Student: The target is an extracellular serine-rich protein from leotiomyceta.

Target sequence: MFTIKSLVATLLLIGSASAAPTRTIRTTPSTTVALTGVTHSVVAGLGGLRFDPDNVVAAVGDVVEWHFLPRNHSVVQSSFADPCNPLPDSAGFSSGFSFATAEGQSDQVFQVVVEDARPMWYYCSQTLGAHCQNGMVGVINQNFDSQEFTLAKYRQAAAETDTSVTPPSLLQGGTVLPNPNPNGGF

Starting binder: DEEEARRFYKFFLDRFKNYQRQMQRLEEYLRRNPSEEARKAYEAYRKKYREAIEKFYKKFFKKFQ

The two are predicted to dock like this:
């Protein structure tokens, strides 16, 4: 019989031991890059109007997977200069709003394949509660050599906007899939 | 019960692995190239990692005691 102390020791060992990517992730290919088998999980709505983690370092071929907490959030790519607004010409990714939940995680997730190493800035476009303006933004592959293009400055610029825009197509640049771990304990 | 505890534990494993992976990548970057922005990102992950572990222990003890 395992004791609570035994589970704690196992958790600490796992937290210190593993960095190996998994090769077992199967997704429908929607890109020209080879998948690495590594998935980075981001939670929308954990601890308030925010993404957690909000600053992700990912390799080309990695997947970023958003899990959604209450009530209804989205993920939309913007330029650095124009937060809370999507990229022009239907470029970039947008998750839509298929993830509403009253308690716990949505039964669906949004996945984006990282196709190049350039920074990708994003926000939640939910207008009820002004999520983007209240700091619900993030970045994939911030250029850490830059003091000009930082997540902090992106969030500050987002706070100065008046509205949030969702692409008319709603879903683009990524895939909505069943949540592989809907019963987690956030 | 044991099965419910196992499901609860598996969910947190992915969160812990993700934070650990990010900290390792940032450590490697910092080893090659000192950067205030990378150090701030690293410290943010470390803080969130500790908070996630504390939250796991509190919820686990409360739920399974």
């Amino acid at each position: 019989m395992f004791t609570i102390k035994s589970l704690v020791a196992t958790l600490l060992l796992i937290g210190s031991a593993s960095a190996a990517p998994t090769r077992t992730i199967r997704t429908t290919p929607s890109t020209t890059v080879a998948l690495t088998g590594v998935t980075h999980s981001v939670v929308a709505g954990l601890g308030g109007l925010r993404f957690d983690p909000d600053n992700v370092v990912a390799a080309v071929g990695d997947v970023v997977e958003w899990h959604f907490l209450p009530r209804n959030h989205s993920v939309v790519q913007s330029s650095f200069a124009d937060p809370c607004n999507p990229l022009p010409d239907s470029a970039g990714f947008s998750s839509g709003f298929s993830f509403a939940t009253a308690e716990g995680q949505s039964d669906q997730v949004f996945q984006v394949v990282v196709e190049d190493a350039r920074p990708m800035w994003y926000y939640c476009s939910q207008t009820l509660g002004a999520h983007c303006q209240n700091g619900m933004v993030g970045v994939i592959n911030q250029n850490f050599d830059s003091q000009e293009f930082t997540l902090a400055k992106y969030r500050q610029a987002a706070a100065e906007t008046d509205t949030s825009v969702t692409p008319p197509s709603l879903l683009q640049g990524g895939t909505v899939l069943p949540n592989p771990n809907p019963n987690g304990g956030f | 019960d044991e099965e419910e505890a196992r499901r609860f534990y598996k969910f947190f494993l992915d969160r812990f692995k993700n934070y650990q992976r990010q900290m390792q990548r940032l450590e490697e970057y910092l080893r090659r190239n000192p950067s205030e922005e990378a150090r701030k990102a690293y410290e943010a992950y470390r803080k969130k990692y500790r908070e996630a572990i504390e939250k796991f222990y509190k919820k686990f003890f409360k739920k399974f005691q």

All structures and binding effects described here are computed predictions, not measurements.

What do the binder mutations F16V, Q24W, E37M and Y49L do?

Tutor: They make a poorer predicted binder, with no reliable placement on the target. Only E37, in helix 2, had steady contacts, against target F144 and T150, but any of the four could be responsible.

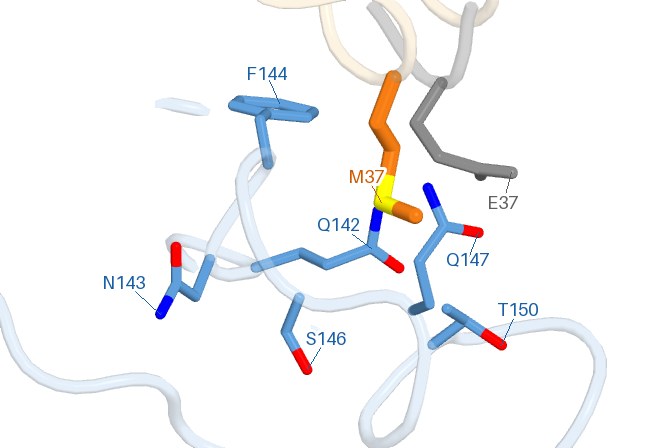
E37M near target F144 and T150, with the old side chain gray, the new orange and target residues blue. Dashes in these pictures mark polar contacts in a single prediction; a bond that most other predictions lack is treated as absent in the text.

Student: What about Q20D, Q24E and Y29K in helix 1?

Tutor: This variant is a far poorer predicted binder, and its position is uncertain. Neither glutamine had a steady partner, whereas Y29 lay against target F144 and hydrogen-bonded to target D145, making its loss the likelier cause.

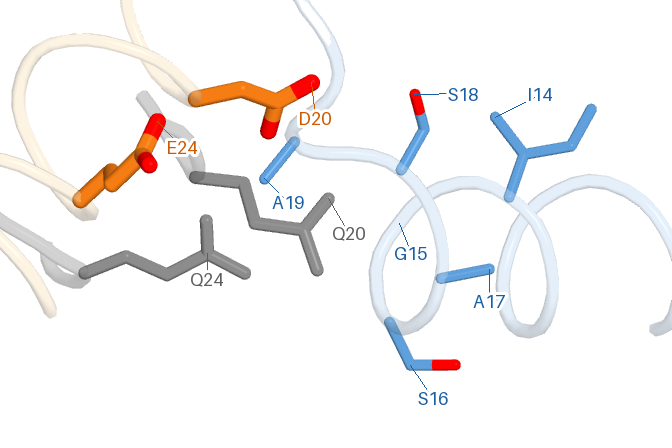
Q20D and Q24E overlaid on the earlier pose, near target I14 through A19.

Student: And Y29Q with N33R?

Tutor: Predicted binding is far poorer, again without a dependable pose. Loop residue N33 only grazed target D145, so suspicion falls on removing the ring beside target F144.

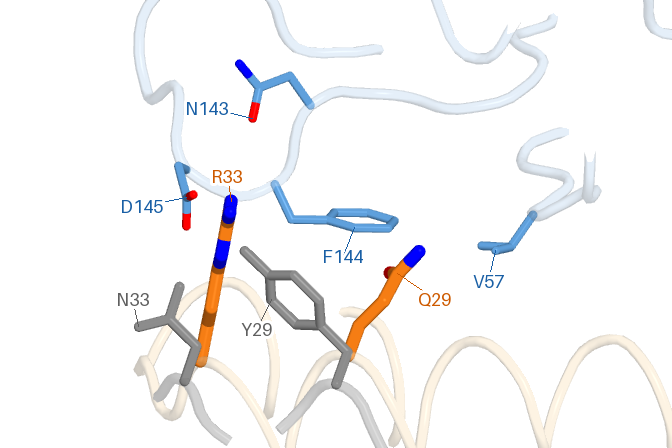
Y29Q and N33R overlaid on the earlier pose, near target F144 and D145.

Student: How about F8T, Q20D and N33R?

Tutor: That is a better predicted binder and becomes the best design so far. R33 forms a salt bridge with target D145, T8 loses phenylalanine's contact with target G185, and D20 has no steady partner. The charge pair plausibly helps, though it is not isolated.

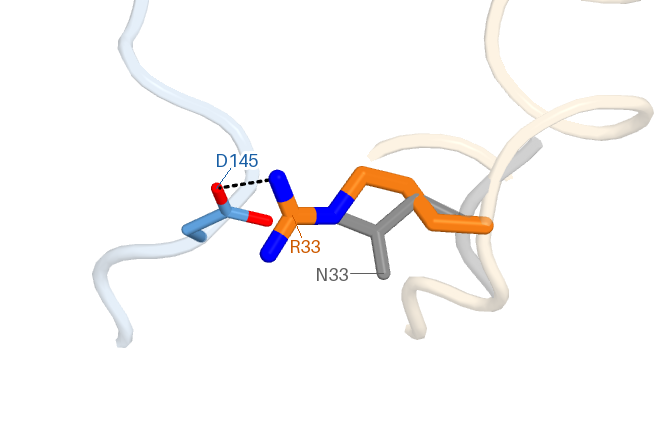
N33R beside target D145.

Student: Building on that, R21F and Y29R?

Tutor: The result is a far poorer predicted binder that cannot be placed reliably. R21 rested against target V38 and H40, and Y29 against target F144; either loss could matter.

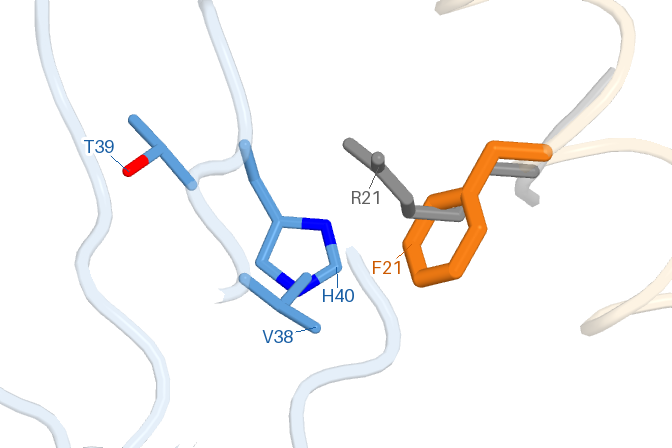
R21F overlaid on the earlier pose, near target V38, T39 and H40.

Student: What happens with L13F, Y29F and A41Y?

Tutor: They give a poorer predicted binder with a shifted pose. F29 still meets target F144 but lacks the hydroxyl that bonded to target D145. In helix 2, the bulkier Y41 trades target F144 for D54 and N55. Position 13 remains unengaged.

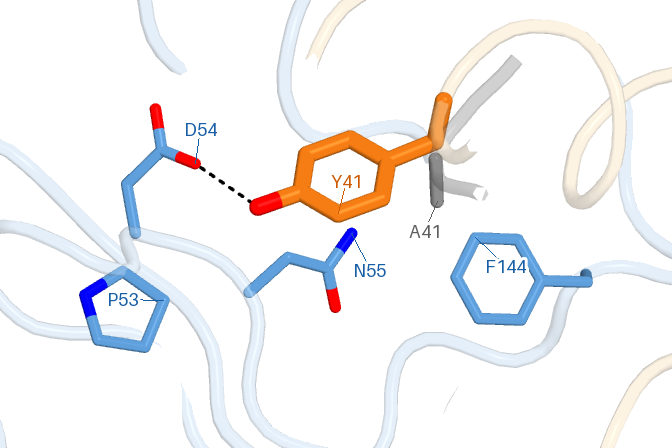
A41Y near target D54, N55 and F144.

Student: And Y9I, R21E, R25L and Y49K?

Tutor: Predicted binding is much poorer, with no trustworthy pose. Y9 and Y49 lacked steady contacts, but both helix 1 arginines engaged the target. R25 bonded to the backbone of target V57 and paired with target D62, which leucine's side chain cannot do.

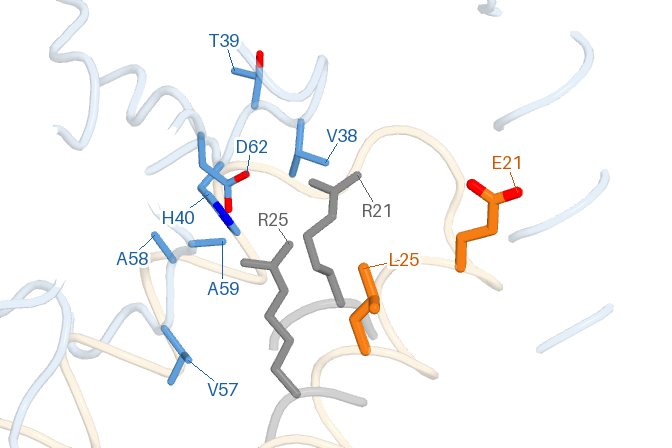
R25L and R21E overlaid on the earlier pose, near target H40, V57 and D62.

Student: What about R15K and Y19A?

Tutor: This is a far poorer predicted binder, its placement unresolved. In helix 1, R15 touched target L46 and F186, while Y19 hydrogen-bonded to target D52. Lysine preserves the charge, but alanine offers neither ring nor hydroxyl.

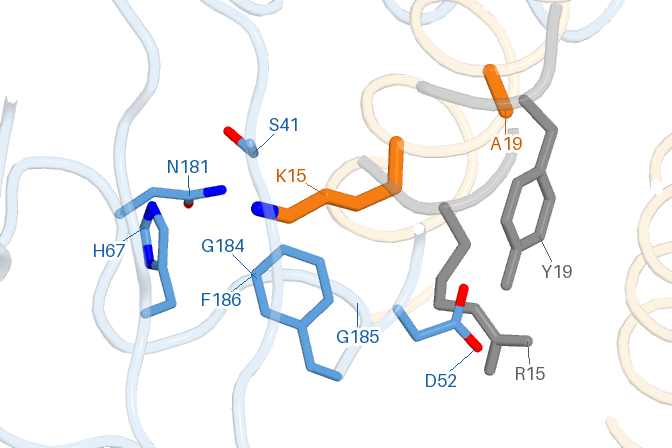
R15K and Y19A overlaid on the earlier pose, near target D52 and F186.

Student: And L13E with K17E?

Tutor: Predicted binding is about the same, so neither is kept. The pose shifts, but these helix 1 positions have no steady target contact before or after.

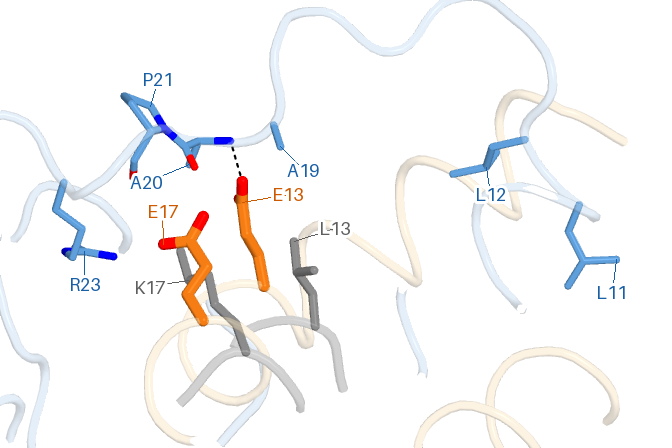
L13E and K17E near target L11, L12 and R23.

Student: How do L13Q, M23L and I53M fare?

Tutor: They yield a poorer predicted binder. None had steady contacts before; now Q13 brushes target V8 and L12, and M53, in helix 2, meets target I4. These contacts do not explain the decline.

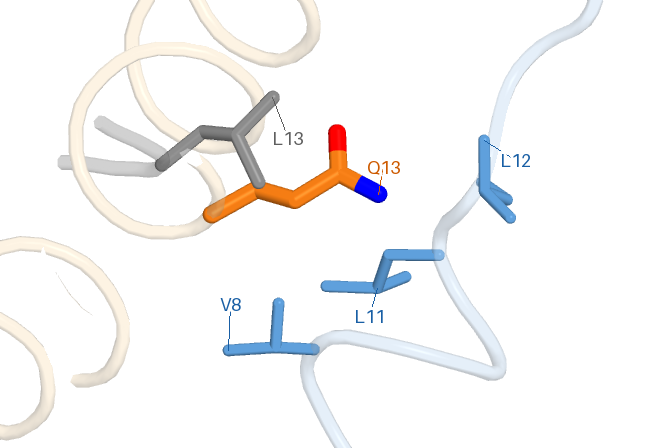
L13Q near target V8, L11 and L12.

Student: What about K48Y and K55M in helix 2?

Tutor: This variant is a better predicted binder, and both mutations carry forward. Y48 gives up a salt bridge with target D52, but lies against target D52 and P53 and hydrogen-bonds to D54. Previously unengaged, position 55 now reaches target L46. Added nonpolar contact may explain the gain.

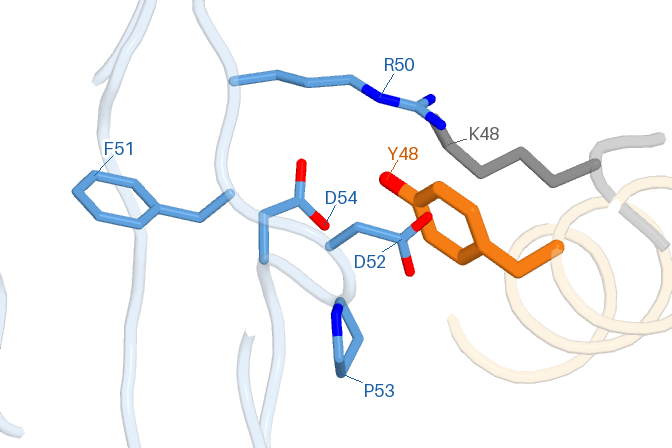
K48Y near target D52, P53 and D54.

Student: And L13R, D14M, F16Y and E37M?

Tutor: They produce a far poorer predicted binder in a different pose. E37 hydrogen-bonded to target Q142 and rested on F144 and T150; methionine only skims the first two. M14 gains target L46, while positions 13 and 16 stay unengaged.

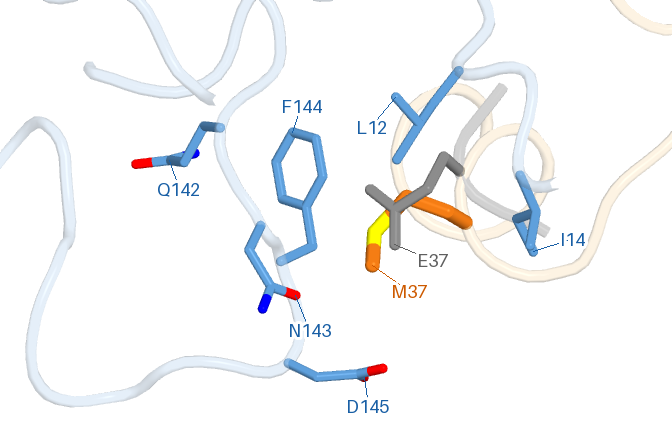
E37M near target Q142 and F144, with the old binder overlaid on the new pose.

Student: What of R7S, D14I, E37L and I53M?

Tutor: Predicted binding is much poorer. L37 keeps target F144 and T150 but loses the bond to Q142, and position 7, in helix 1, loses its backbone bond to target N181. New contacts, including M53 with target I4 and L7, apparently do not compensate.

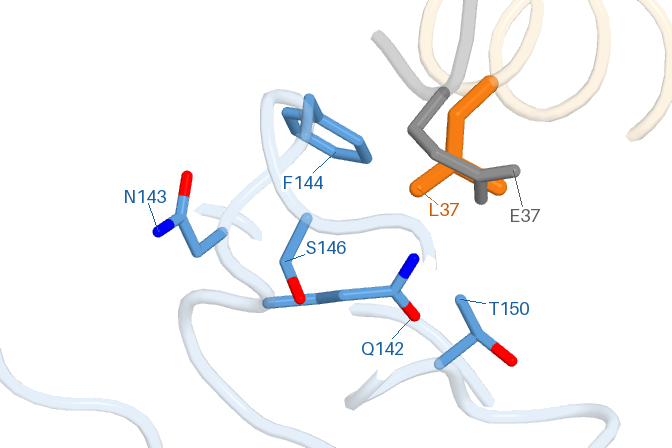
E37L near target Q142, F144 and T150.

Student: How about E4K, S35T, Y48Q and K59Y?

Tutor: Together they make a better predicted binder, now the best design so far. K4, in helix 1, gains a salt bridge with target E103. Loop residue T35 keeps serine's bond to the backbone of target F144 and also nestles against that residue, perhaps through its extra methyl. Q48 retains only target P53, and Y59 loses the bond to target F186, so the gains may mask some costs.

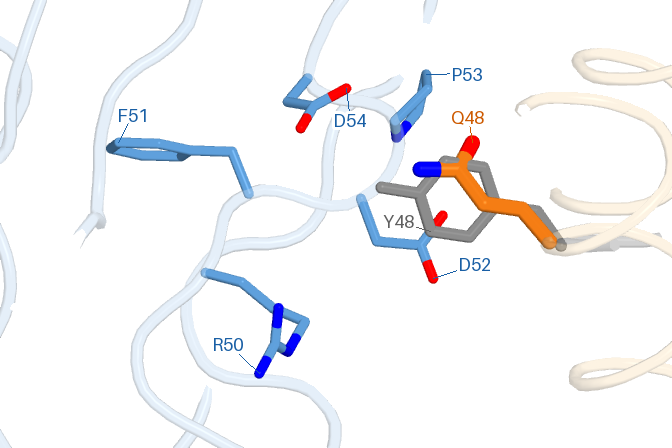
Y48Q near target D52, P53 and D54.

Student: And R15L, D20N, E37R and F61Y?

Tutor: That is a far poorer predicted binder, with a shifted pose. L15 cannot keep arginine's salt bridge to target D52, and R37 leaves target Q142, F144 and T150 for D145. N20 and Y61 make little or no contact, so they seem less likely causes.

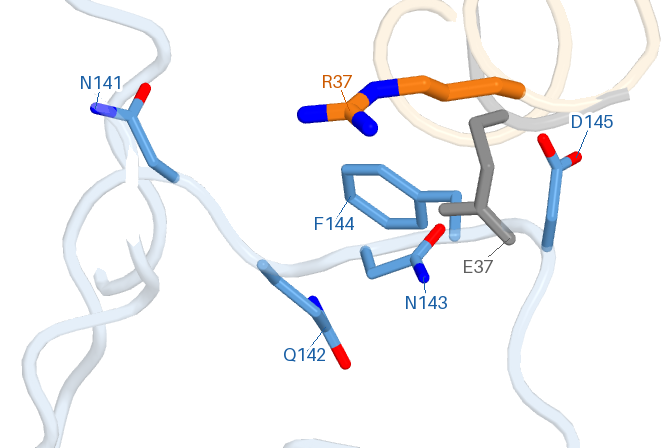
E37R near target Q142, F144 and D145, with the old binder overlaid on the new pose.

Student: What do R7N and P34G do?

Tutor: They give a poorer predicted binder. N7 preserves the contacts with target N181 and position 34 has no steady ones, so contacts offer no explanation. Glycine might loosen the binder's loop.

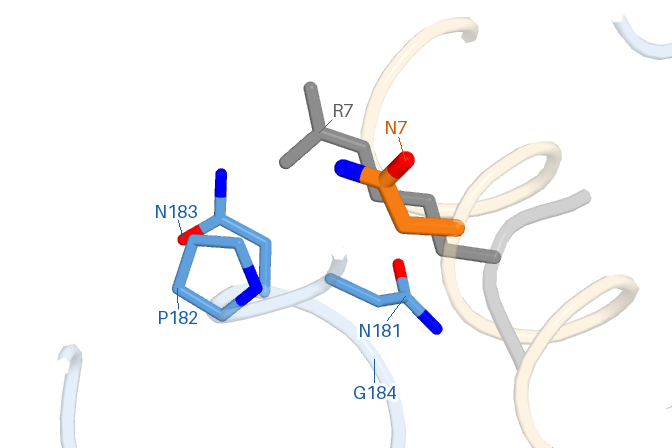
R7N near target N181 and P182.

Student: And R7N with F16I and F56L?

Tutor: Predicted binding is far poorer. N7 still holds target N181, and neither phenylalanine steadily touched the target. However, binder F11 loses target G184 and binder M55 loses target F186, so the replaced rings may have supported the binder's own shape.

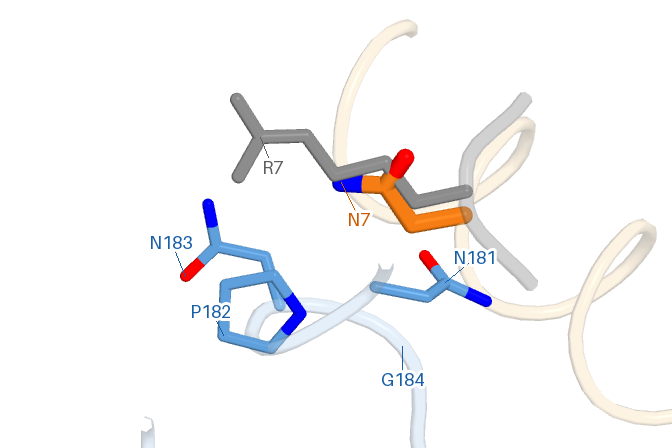
R7N near target N181 and N183.

Student: What about Y19H, Y29Q and Y45A?

Tutor: This variant is a far poorer predicted binder with no reliable pose. The tyrosines hydrogen-bonded to target D52, D145 and the N55 backbone, respectively, and Y45, in helix 2, also covered target P53. Smaller side chains probably cannot reproduce that network.

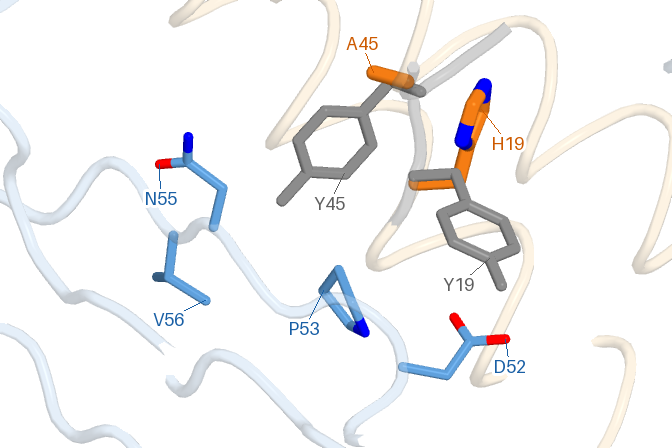
Y45A and Y19H overlaid on the earlier pose, near target D52, P53 and N55.

Student: Which design is best overall?

Tutor: The one carrying E4K, F8T, Q20D, N33R, S35T, K48Q, K55M and K59Y. It is a far better predicted binder than the start, with a confidently modelled interface.

Final sequence: DEEKARRTYKFFLDRFKNYDRQMQRLEEYLRRRPTEEARKAYEAYRKQYREAIEMFYKYFFKKFQ

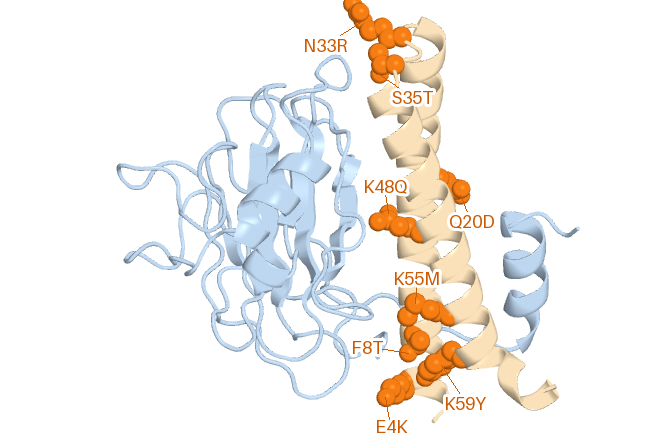
The final complex, with the target pale blue, the binder pale orange and mutated side chains as orange spheres.

Student: What does this target want from a binder?

Tutor: The predictions favor positive side chains at binder positions 4, 15, 25 and 33, facing target E103, D52, D62 and D145, respectively. They favor surrounding target F144 with binder L26, Y29, T35, E37 and small alanines at 38 and 41. Binder Y19, Q22 and Y45 supply hydrogen bonds along target D52 through V57, while binder F11 and M55 give nonpolar cover to target V43 and L46.

Because mutations came in groups, individual roles remain inferences. Still, the predictions argue against replacing the binder's Y19, Y29, E37 or interface arginines, and against assuming that a residue without target contacts, such as binder F16, is free to change.